Client: The target is the bacteriophage CI repressor N-terminal domain-containing protein from Idiomarinaceae.

Target sequence: MSKSKDIGLTIEQVLQYARVASGLTRDVDVANWLGLGKSALNNWRTRGTIPYKTLIPILLEKGISLDWFFASGKHLRVPETLLTHHLGKDLEERSIAYKGEPIQLSKVAETLQYIQAIFARHGVEANEANMQLFLTVYESLSIEPELRAVTLERMAATLEAHSES

Starting minibinder: SKKYRYVIKAVFDTLLEYYLKIKDKPDAERIFEKMKRALRALARLAREFGFDEFDDKIDALFELLSQ

Folding the sequences together gives this model.
């Protein structure tokens, strides 16, 4: 049986990341840290498939970032539905208790609304690449609001000027 | 694609203009430290897009912000 869904990881890489996350080096110690028997780990190696159904709950329980574990070396994307869906809705009505903690959704929404307003003024498409770029600059200049505002406006004006590409 | 090259240039130019605006002001050094963080982020962005033509300019501005 081939792999069901491939995200570019091998079982060897998964086990390596588990060693990093646990701080343990021997396979038996890592399996014990995961709450698994030795035969379960050997079964994974034999099949060469990643046991996502088993791993995800364990990682969540231990507080290990699924992003770091499964998407290491990739840039995270804000889902388009989060970016566009919340613009016309009552965002403050929903304090989403993600991972059992209150999320500062109003601050996230304010940042996204700010950037979306700039996009709207300049006709910039709210795609993943543009949003990642603007969020990166926003965060890096968060302490200097005047410089941040000028920079983001010029970025949007530049994208507007080169939109045919 | 190519449009992001112009965006990286626009960000760099804005940081340079701001340096020139504030370099003689009394609290400039505090702001320079924050601008260095932005400049490091810009270097990372340029590398991610595969643009290497900004490296010398970024290094030069970083040196100016450090002295």
């Amino acid at each position: 049986m081939s792999k069901s869904k491939d995200i570019g990881l091998t079982i060897e890489q998964v086990l390596q990341y588990a060693r990093v996350a646990s701080g343990l080096t021997r396979d038996v110690d890592v399996a014990n840290w995961l709450g698994l028997g030795k035969s379960a780990l050997n079964n994974w190696r034999t099949r060469g498939t990643i046991p996502y159904k088993t791993l995800i709950p364990i990682l969540l329980e231990k507080g290990i970032s699924l992003d770091w574990f499964f998407a290491s070396g990739k840039h995270l994307r804000v889902p388009e539905t989060l970016l566009t869906h919340h613009l016309g809705k009552d965002l403050e009505e929903r304090s989403i208790a993600y991972k059992g903690e209150p999320i500062q959704l109003s601050k996230v929404a304010e940042t996204l609304q700010y950037i979306q307003a700039i996009f709207a003024r300049h006709g910039v498409e709210a795609n993943e690449a543009n949003m990642q770029l603007f969020l990166t600059v926003y965060e890096s200049l968060s302490i200097e609001p005047e410089l941040r505002a000028v920079t983001l406006e010029r970025m949007a004006a530049t994208l507007e000027a080169h939109s045919e590409s | 694609s190519k449009k992001y090259r112009y965006v990286i240039k626009a960000v760099f130019d804005t940081l340079l203009e701001y340096y020139l605006k504030i370099k003689d002001k009394p609290d400039a050094e505090r702001i320079f430290e924050k601008m260095k963080r932005a400049l490091r982020a810009l270097a990372r962005l340029a590398r991610e897009f595969g643009f290497d033509e900004f490296d010398d300019k970024i290094d030069a501005l970083f040196e100016l912000l450090s002295q």

Consultant: Every structure and outcome here is a computed prediction, with no lab measurement behind it.

Client: The first step is Y6W/K34L. The binder's Y6 rests against target H162, and its K34 against target I143. Does the pair improve predicted affinity?

Consultant: No, predicted affinity is poorer, so the starting sequence remains the working design. W6 keeps H162, and L34 reaches target L141, I143 and E144. Wider contact brings no benefit, and the contacts leave the decline unexplained.

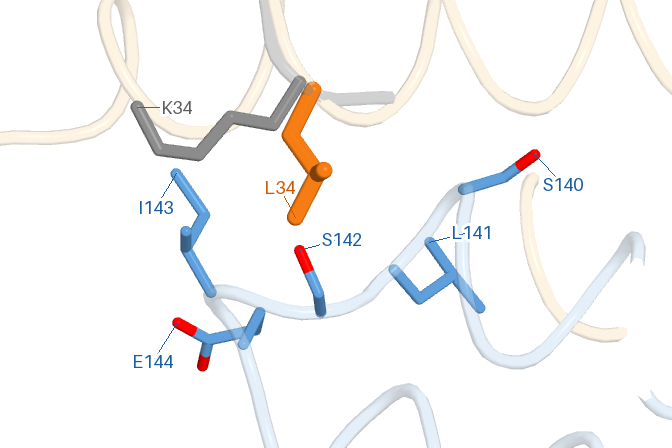
K34L near target L141, I143 and E144, with the old side chain gray, the new one orange and target residues blue. Here and below, any dashes link polar atoms that lie close in one sampled model; the description keeps to bonds found in a majority of the models.

Client: In the binder, K3 lies against target L159, and L45 against target L133 and T136. Does K3P/L45A make the association less stable?

Consultant: Yes, the modelled association is far less stable. The binder shifts, P3 only grazes target L159 and H162, and A45 has no lasting contact. Alanine is probably too short, and proline may disturb the first helix.

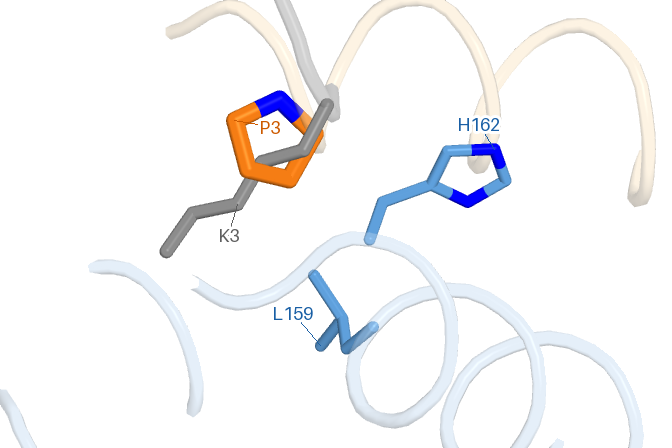
K3P beside target L159 and H162.

Client: K21H/L45F changes that same leucine and a lysine that forms a salt bridge with target E146. What should happen to engagement?

Consultant: Weaker engagement is predicted. The bridge disappears, and F45 touches target Q132 as well as L133 and T136. The binder moves and its V7 leaves L133, perhaps to accommodate the ring.

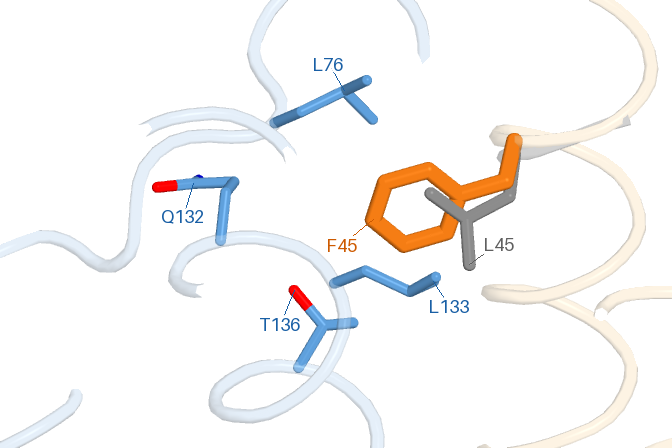
L45F among target Q132, L133 and T136.

Client: Binder Y4 hydrogen-bonds to target N130 and touches L133 and L159, Y6 meets target H162, and E48 has no steady partner. How does Y4S/Y6R/E48S compare with the working design?

Consultant: It comes out ahead in predicted affinity and becomes the working design. Neither serine holds the target, while R6 stays against H162. The binder resettles, with its Y18 hydrogen-bonding to target E144 and its L42 meeting target S140. Removing the bulky Y4 may allow a better seating, though no single mutation can be credited.

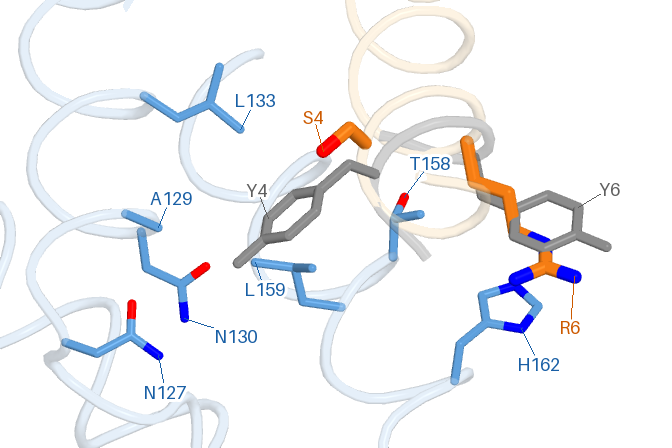
Y4S and Y6R with target N130, L133, L159 and H162.

Client: Binder L15 touches target L147, and L42 sits on target V137 and S140. Does L15F/L42A give better affinity?

Consultant: No, computed affinity is poorer. F15 adds target L141, but A42 loses its partners and binder L45 slips off target L133. The larger ring apparently cannot repay the packing lost along the second helix.

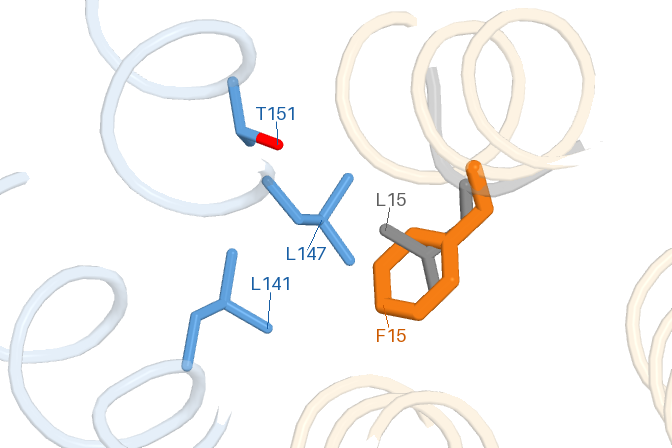
L15F near target L141 and L147.

Client: Binder V7 nestles among target L133, M155 and L159, while K34 leans on target I143. Does V7A/K34T destabilize the association?

Consultant: Yes, greatly, in the prediction, and the binder has no reliable placement. Alanine would plausibly underfill that hydrophobic patch, although threonine, a poorer helix former than lysine, may contribute.

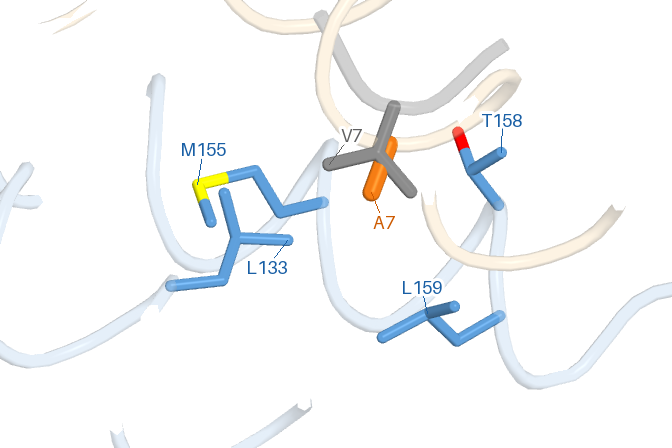
V7A facing target L133, M155 and L159.

Client: K21E/A41L replaces the lysine bridging to target E146 and an alanine against target S140. What is the consequence for engagement?

Consultant: Predicted engagement hardly changes, and the working design stays. L41 still touches S140, while E21 has no lasting partner. The bridge may be dispensable, unless the leucine offsets its loss.

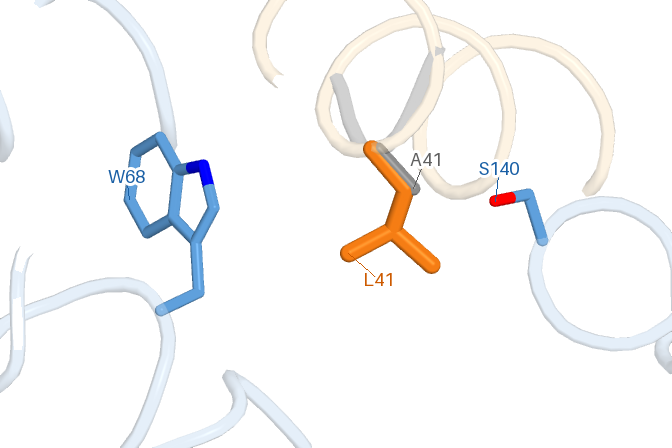
A41L with target W68 and S140.

Client: Binder E17 forms a salt bridge with target R154, L42 covers target V137 and S140, and L45 covers target L133 and T136. How does E17L/L42Y/L45M compare?

Consultant: It falls far short in predicted affinity, with no trustworthy bound arrangement. Losing a charge pair while reshaping two packing residues may be too much, but the effects cannot be separated.

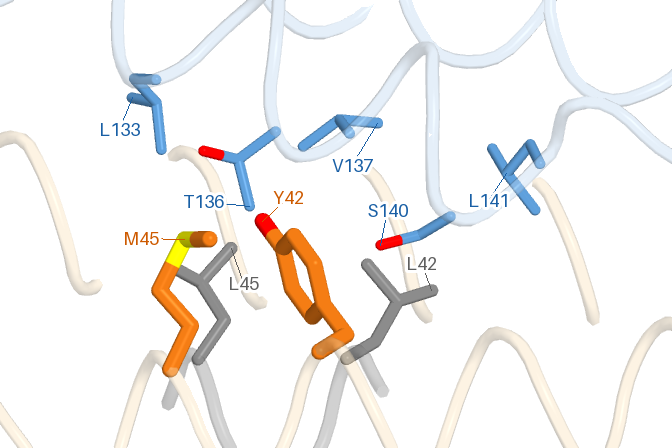
L42Y and L45M along target L133, T136, V137 and S140.

Client: Binder A10 grazes target R154 and T158. Y18 hydrogen-bonds to target E144 and lies against it, E146 and L147. Is affinity better with A10E/Y18F?

Consultant: No, it is predicted to be far poorer, and the docking is uncertain. Phenylalanine lacks the hydroxyl for that hydrogen bond, and glutamate may fit badly at position 10 despite the nearby arginine.

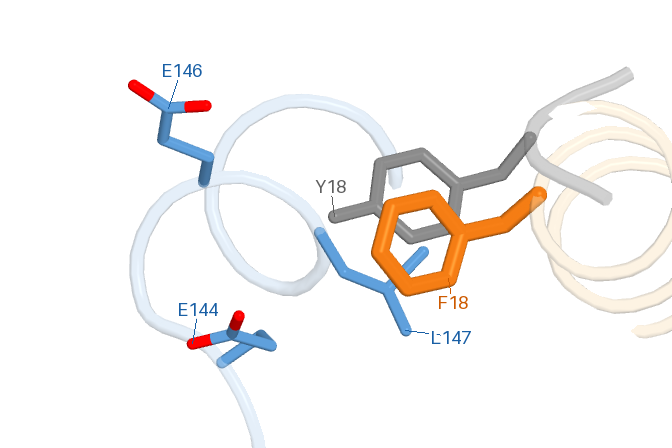
Y18F beside target E144, E146 and L147.

Client: K21E/L42M alters the partner of target E146 and the leucine on target V137 and S140. Is the association less stable?

Consultant: Yes, computed stability drops sharply. M42 keeps both neighbours, but the bridge goes and binder L45 loses target L133. Since K21E is tolerated alongside A41L, suspicion falls on the flexible methionine, without proof.

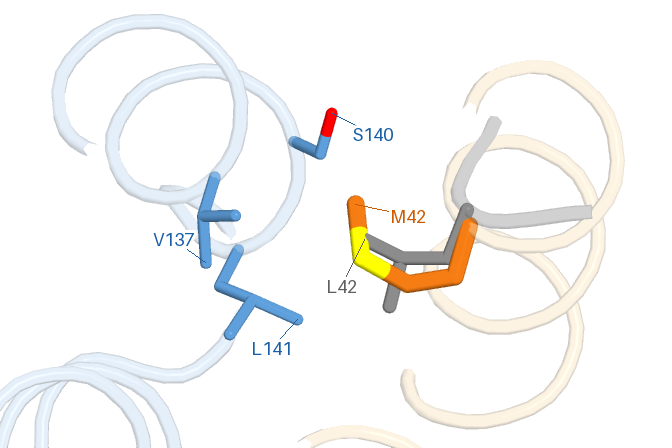
L42M against target V137 and S140.

Client: What do you expect for engagement from V7N/K21H? The valine contacts target L133, M155 and L159, and the lysine pairs with target E146.

Consultant: Much weaker engagement is expected, and no dependable complex emerges. Burying a polar amide among hydrophobic side chains is probably costly, and losing the lysine may add to that.

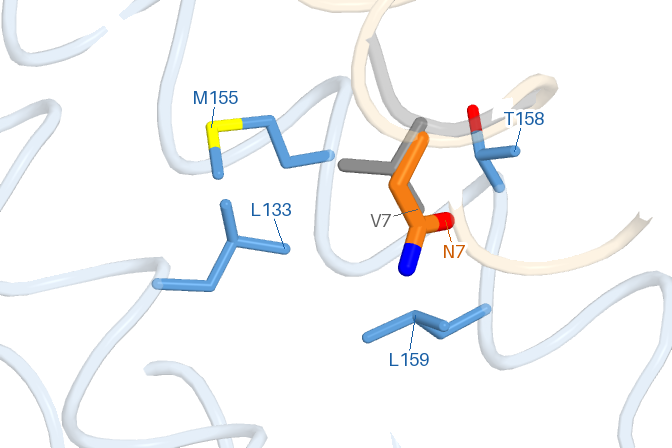
V7N among target L133, M155 and L159.

Client: Binder V11 sits on target T151 and M155, Y18 bonds to target E144, and A41 touches target S140. Where does V11S/Y18R/A41E stand against the working design?

Consultant: Far below it in modelled affinity, with its position on the target unresolved. All three mutations make the binding face more polar, which likely undermines its packing.

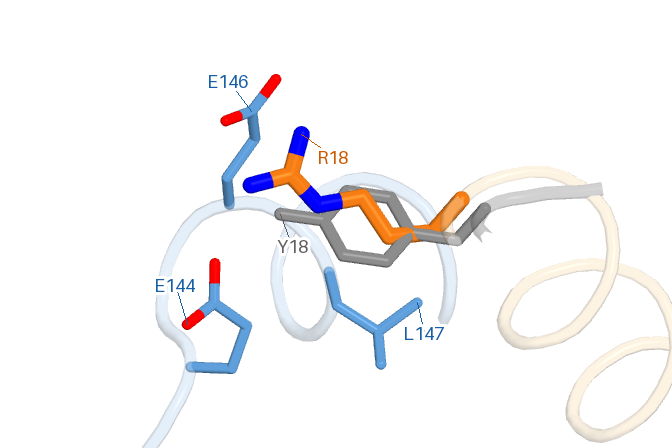
Y18R near target E144, E146 and L147.

Client: Binder R6 rests on target H162, and E17 pairs with target R154. Does R6K/E17H raise affinity?

Consultant: No, predicted affinity is much poorer, and the binder finds no convincing placement. Lysine preserves the charge at position 6, whereas histidine cannot supply glutamate's negative charge, so the lost salt bridge seems the likelier cause.

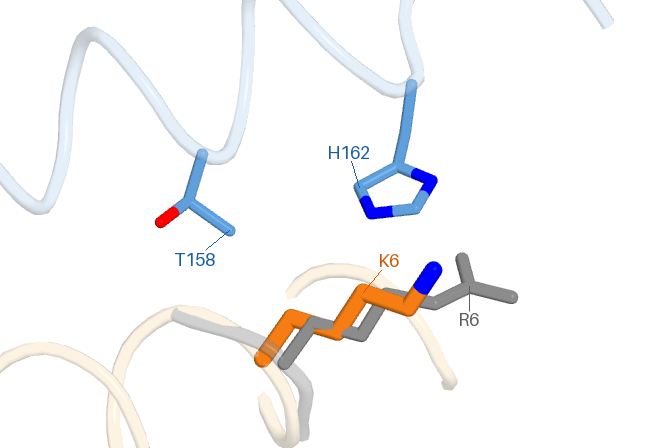
R6K beside target T158 and H162.

Client: Binder A10 only brushes target R154 and T158, and A60, in the third helix, has no steady target contact. Does A10V/A60Y make the association less stable?

Consultant: No, the predicted association becomes more stable, and this is now the working design. V10 settles against R154 and T158, while Y60 stays off the target. Valine plausibly fills a small gap, though an indirect contribution from Y60 remains possible.

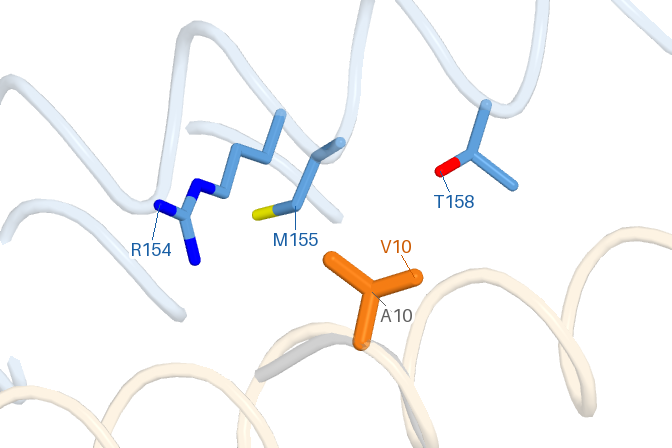
A10V with target R154, M155 and T158.

Client: In the binder's second helix, A46 has no regular target partner and F49 touches target L133. What does A46L/F49Y mean for engagement?

Consultant: Far weaker engagement is predicted, without a credible binding geometry. Leucine might crowd the binder's own helices, or the added hydroxyl might sit badly near L133. This step cannot distinguish them.

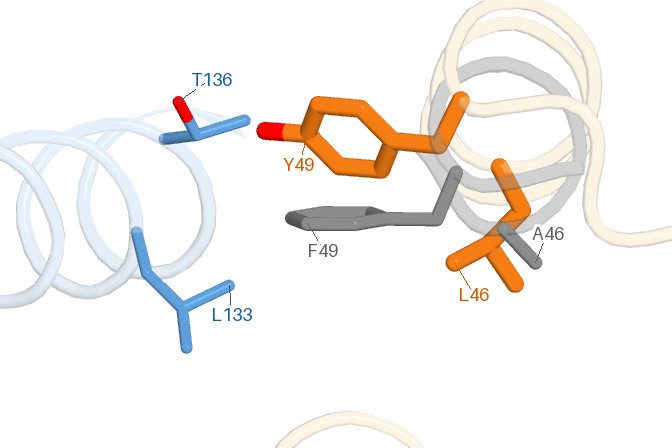
A46L and F49Y near target L133 and T136.

Client: Binder Y18 bonds to target E144 and touches E146 and L147, R44 has no lasting contact, and L45 meets target L133 and T136. How does Y18F/R44E/L45I measure up?

Consultant: It falls far short in computed affinity and cannot be placed reliably. Every variant replacing Y18 has fared badly, which suggests its hydroxyl matters, though each carries other mutations. Here isoleucine's different branching could also spoil the fit.

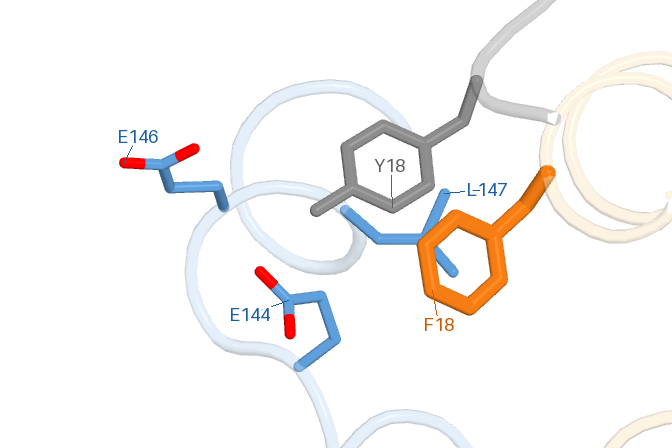
Y18F with target E144, E146 and L147.

Client: Binder R6 now touches and hydrogen-bonds to target H162, and F49 lies on target L133. Does R6D/F49Y give better affinity?

Consultant: Yes, predicted affinity is better, and both mutations enter the working design. D6 hydrogen-bonds to H162, binder K3 gains contact with that histidine, and Y49 keeps L133. Aspartate may suit the start of a helix and leave room for K3. Tolerance of Y49 here also points to A46L as the likelier problem in A46L/F49Y.

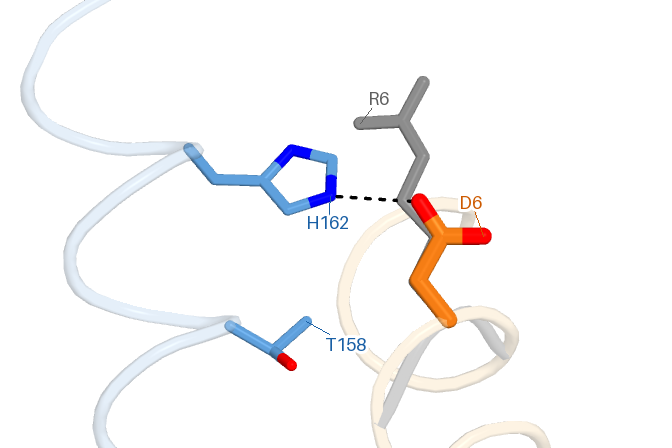
R6D beside target T158 and H162.

Client: Binder I31 just skims target E144, and D55, in the third helix, has no steady target partner. Does I31V/D55Q loosen the association?

Consultant: Yes, the modelled association is much less stable. V31 still skims E144 and Q55 stays off the target, yet the binder moves. Its K34 gains a salt bridge to E144 and its A38 meets target L141, while its L42 leaves target V137 and S140. That looks like a poor trade, but why these mutations prompt it is unclear.

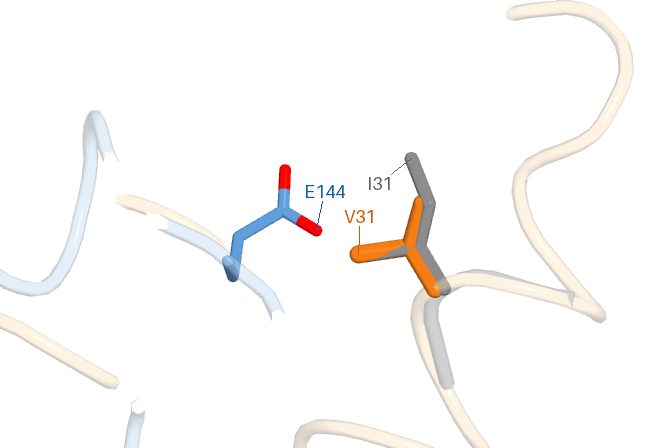
I31V next to target E144.

Client: Binder V10 rests on target R154, while R40 and R47 make no sustained target contact. How does V10R/R40L/R47Q compare with the working design?

Consultant: It falls short in predicted affinity. The binder shifts, R10 still touches R154, and neither L40 nor Q47 gains a partner. Placing two positive side chains together may be the cost.

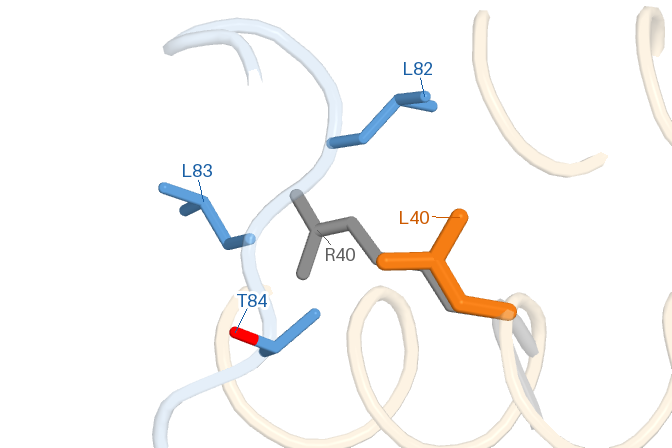
R40L with target L82, L83 and T84.

Client: Which design is best overall?

Consultant: The one carrying Y4S/Y6D/A10V/E48S/F49Y/A60Y. It is predicted to bind far better than the start, with a confidently modelled interface.

Final sequence: SKKSRDVIKVVFDTLLEYYLKIKDKPDAERIFEKMKRALRALARLARSYGFDEFDDKIDYLFELLSQ

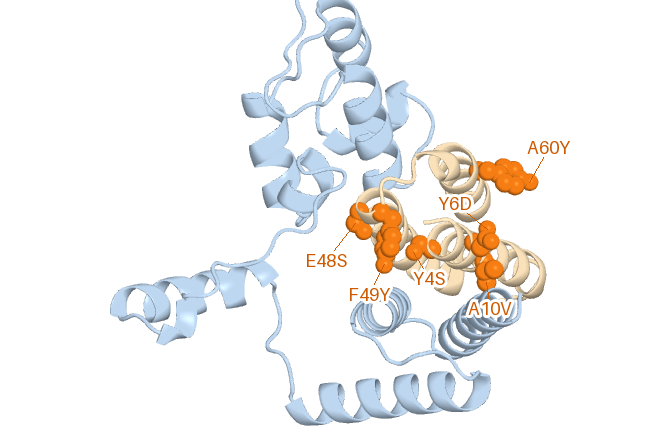
The final complex, with the target pale blue, the binder pale orange and side chains that differ from the start as orange spheres.

Client: What does this target want from a binder?

Consultant: The predictions favor two helices presenting closely fitted hydrophobic side chains. On the first, V7 meets target L133, M155, T158 and L159, V10 meets target R154, V11 meets target T151 and M155, and L15 meets target L147. On the second, leucines at 42 and 45 cover target L133, T136, V137 and S140, with an aromatic ring at 49 beside L133.

Around that core, they favor binder E17 pairing with target R154, Y18 hydrogen-bonding to target E144, and D6 hydrogen-bonding to target H162. A small residue works at binder position 4, and the bridge from K21 to target E146 seems less essential.

Because mutations always come in groups, each preference is an inference. Still, the predictions argue against shrinking V7, making V7 or V11 polar, resizing or reshaping L42 and L45, replacing E17 or Y18, putting charge at position 10, or adding bulk at position 46.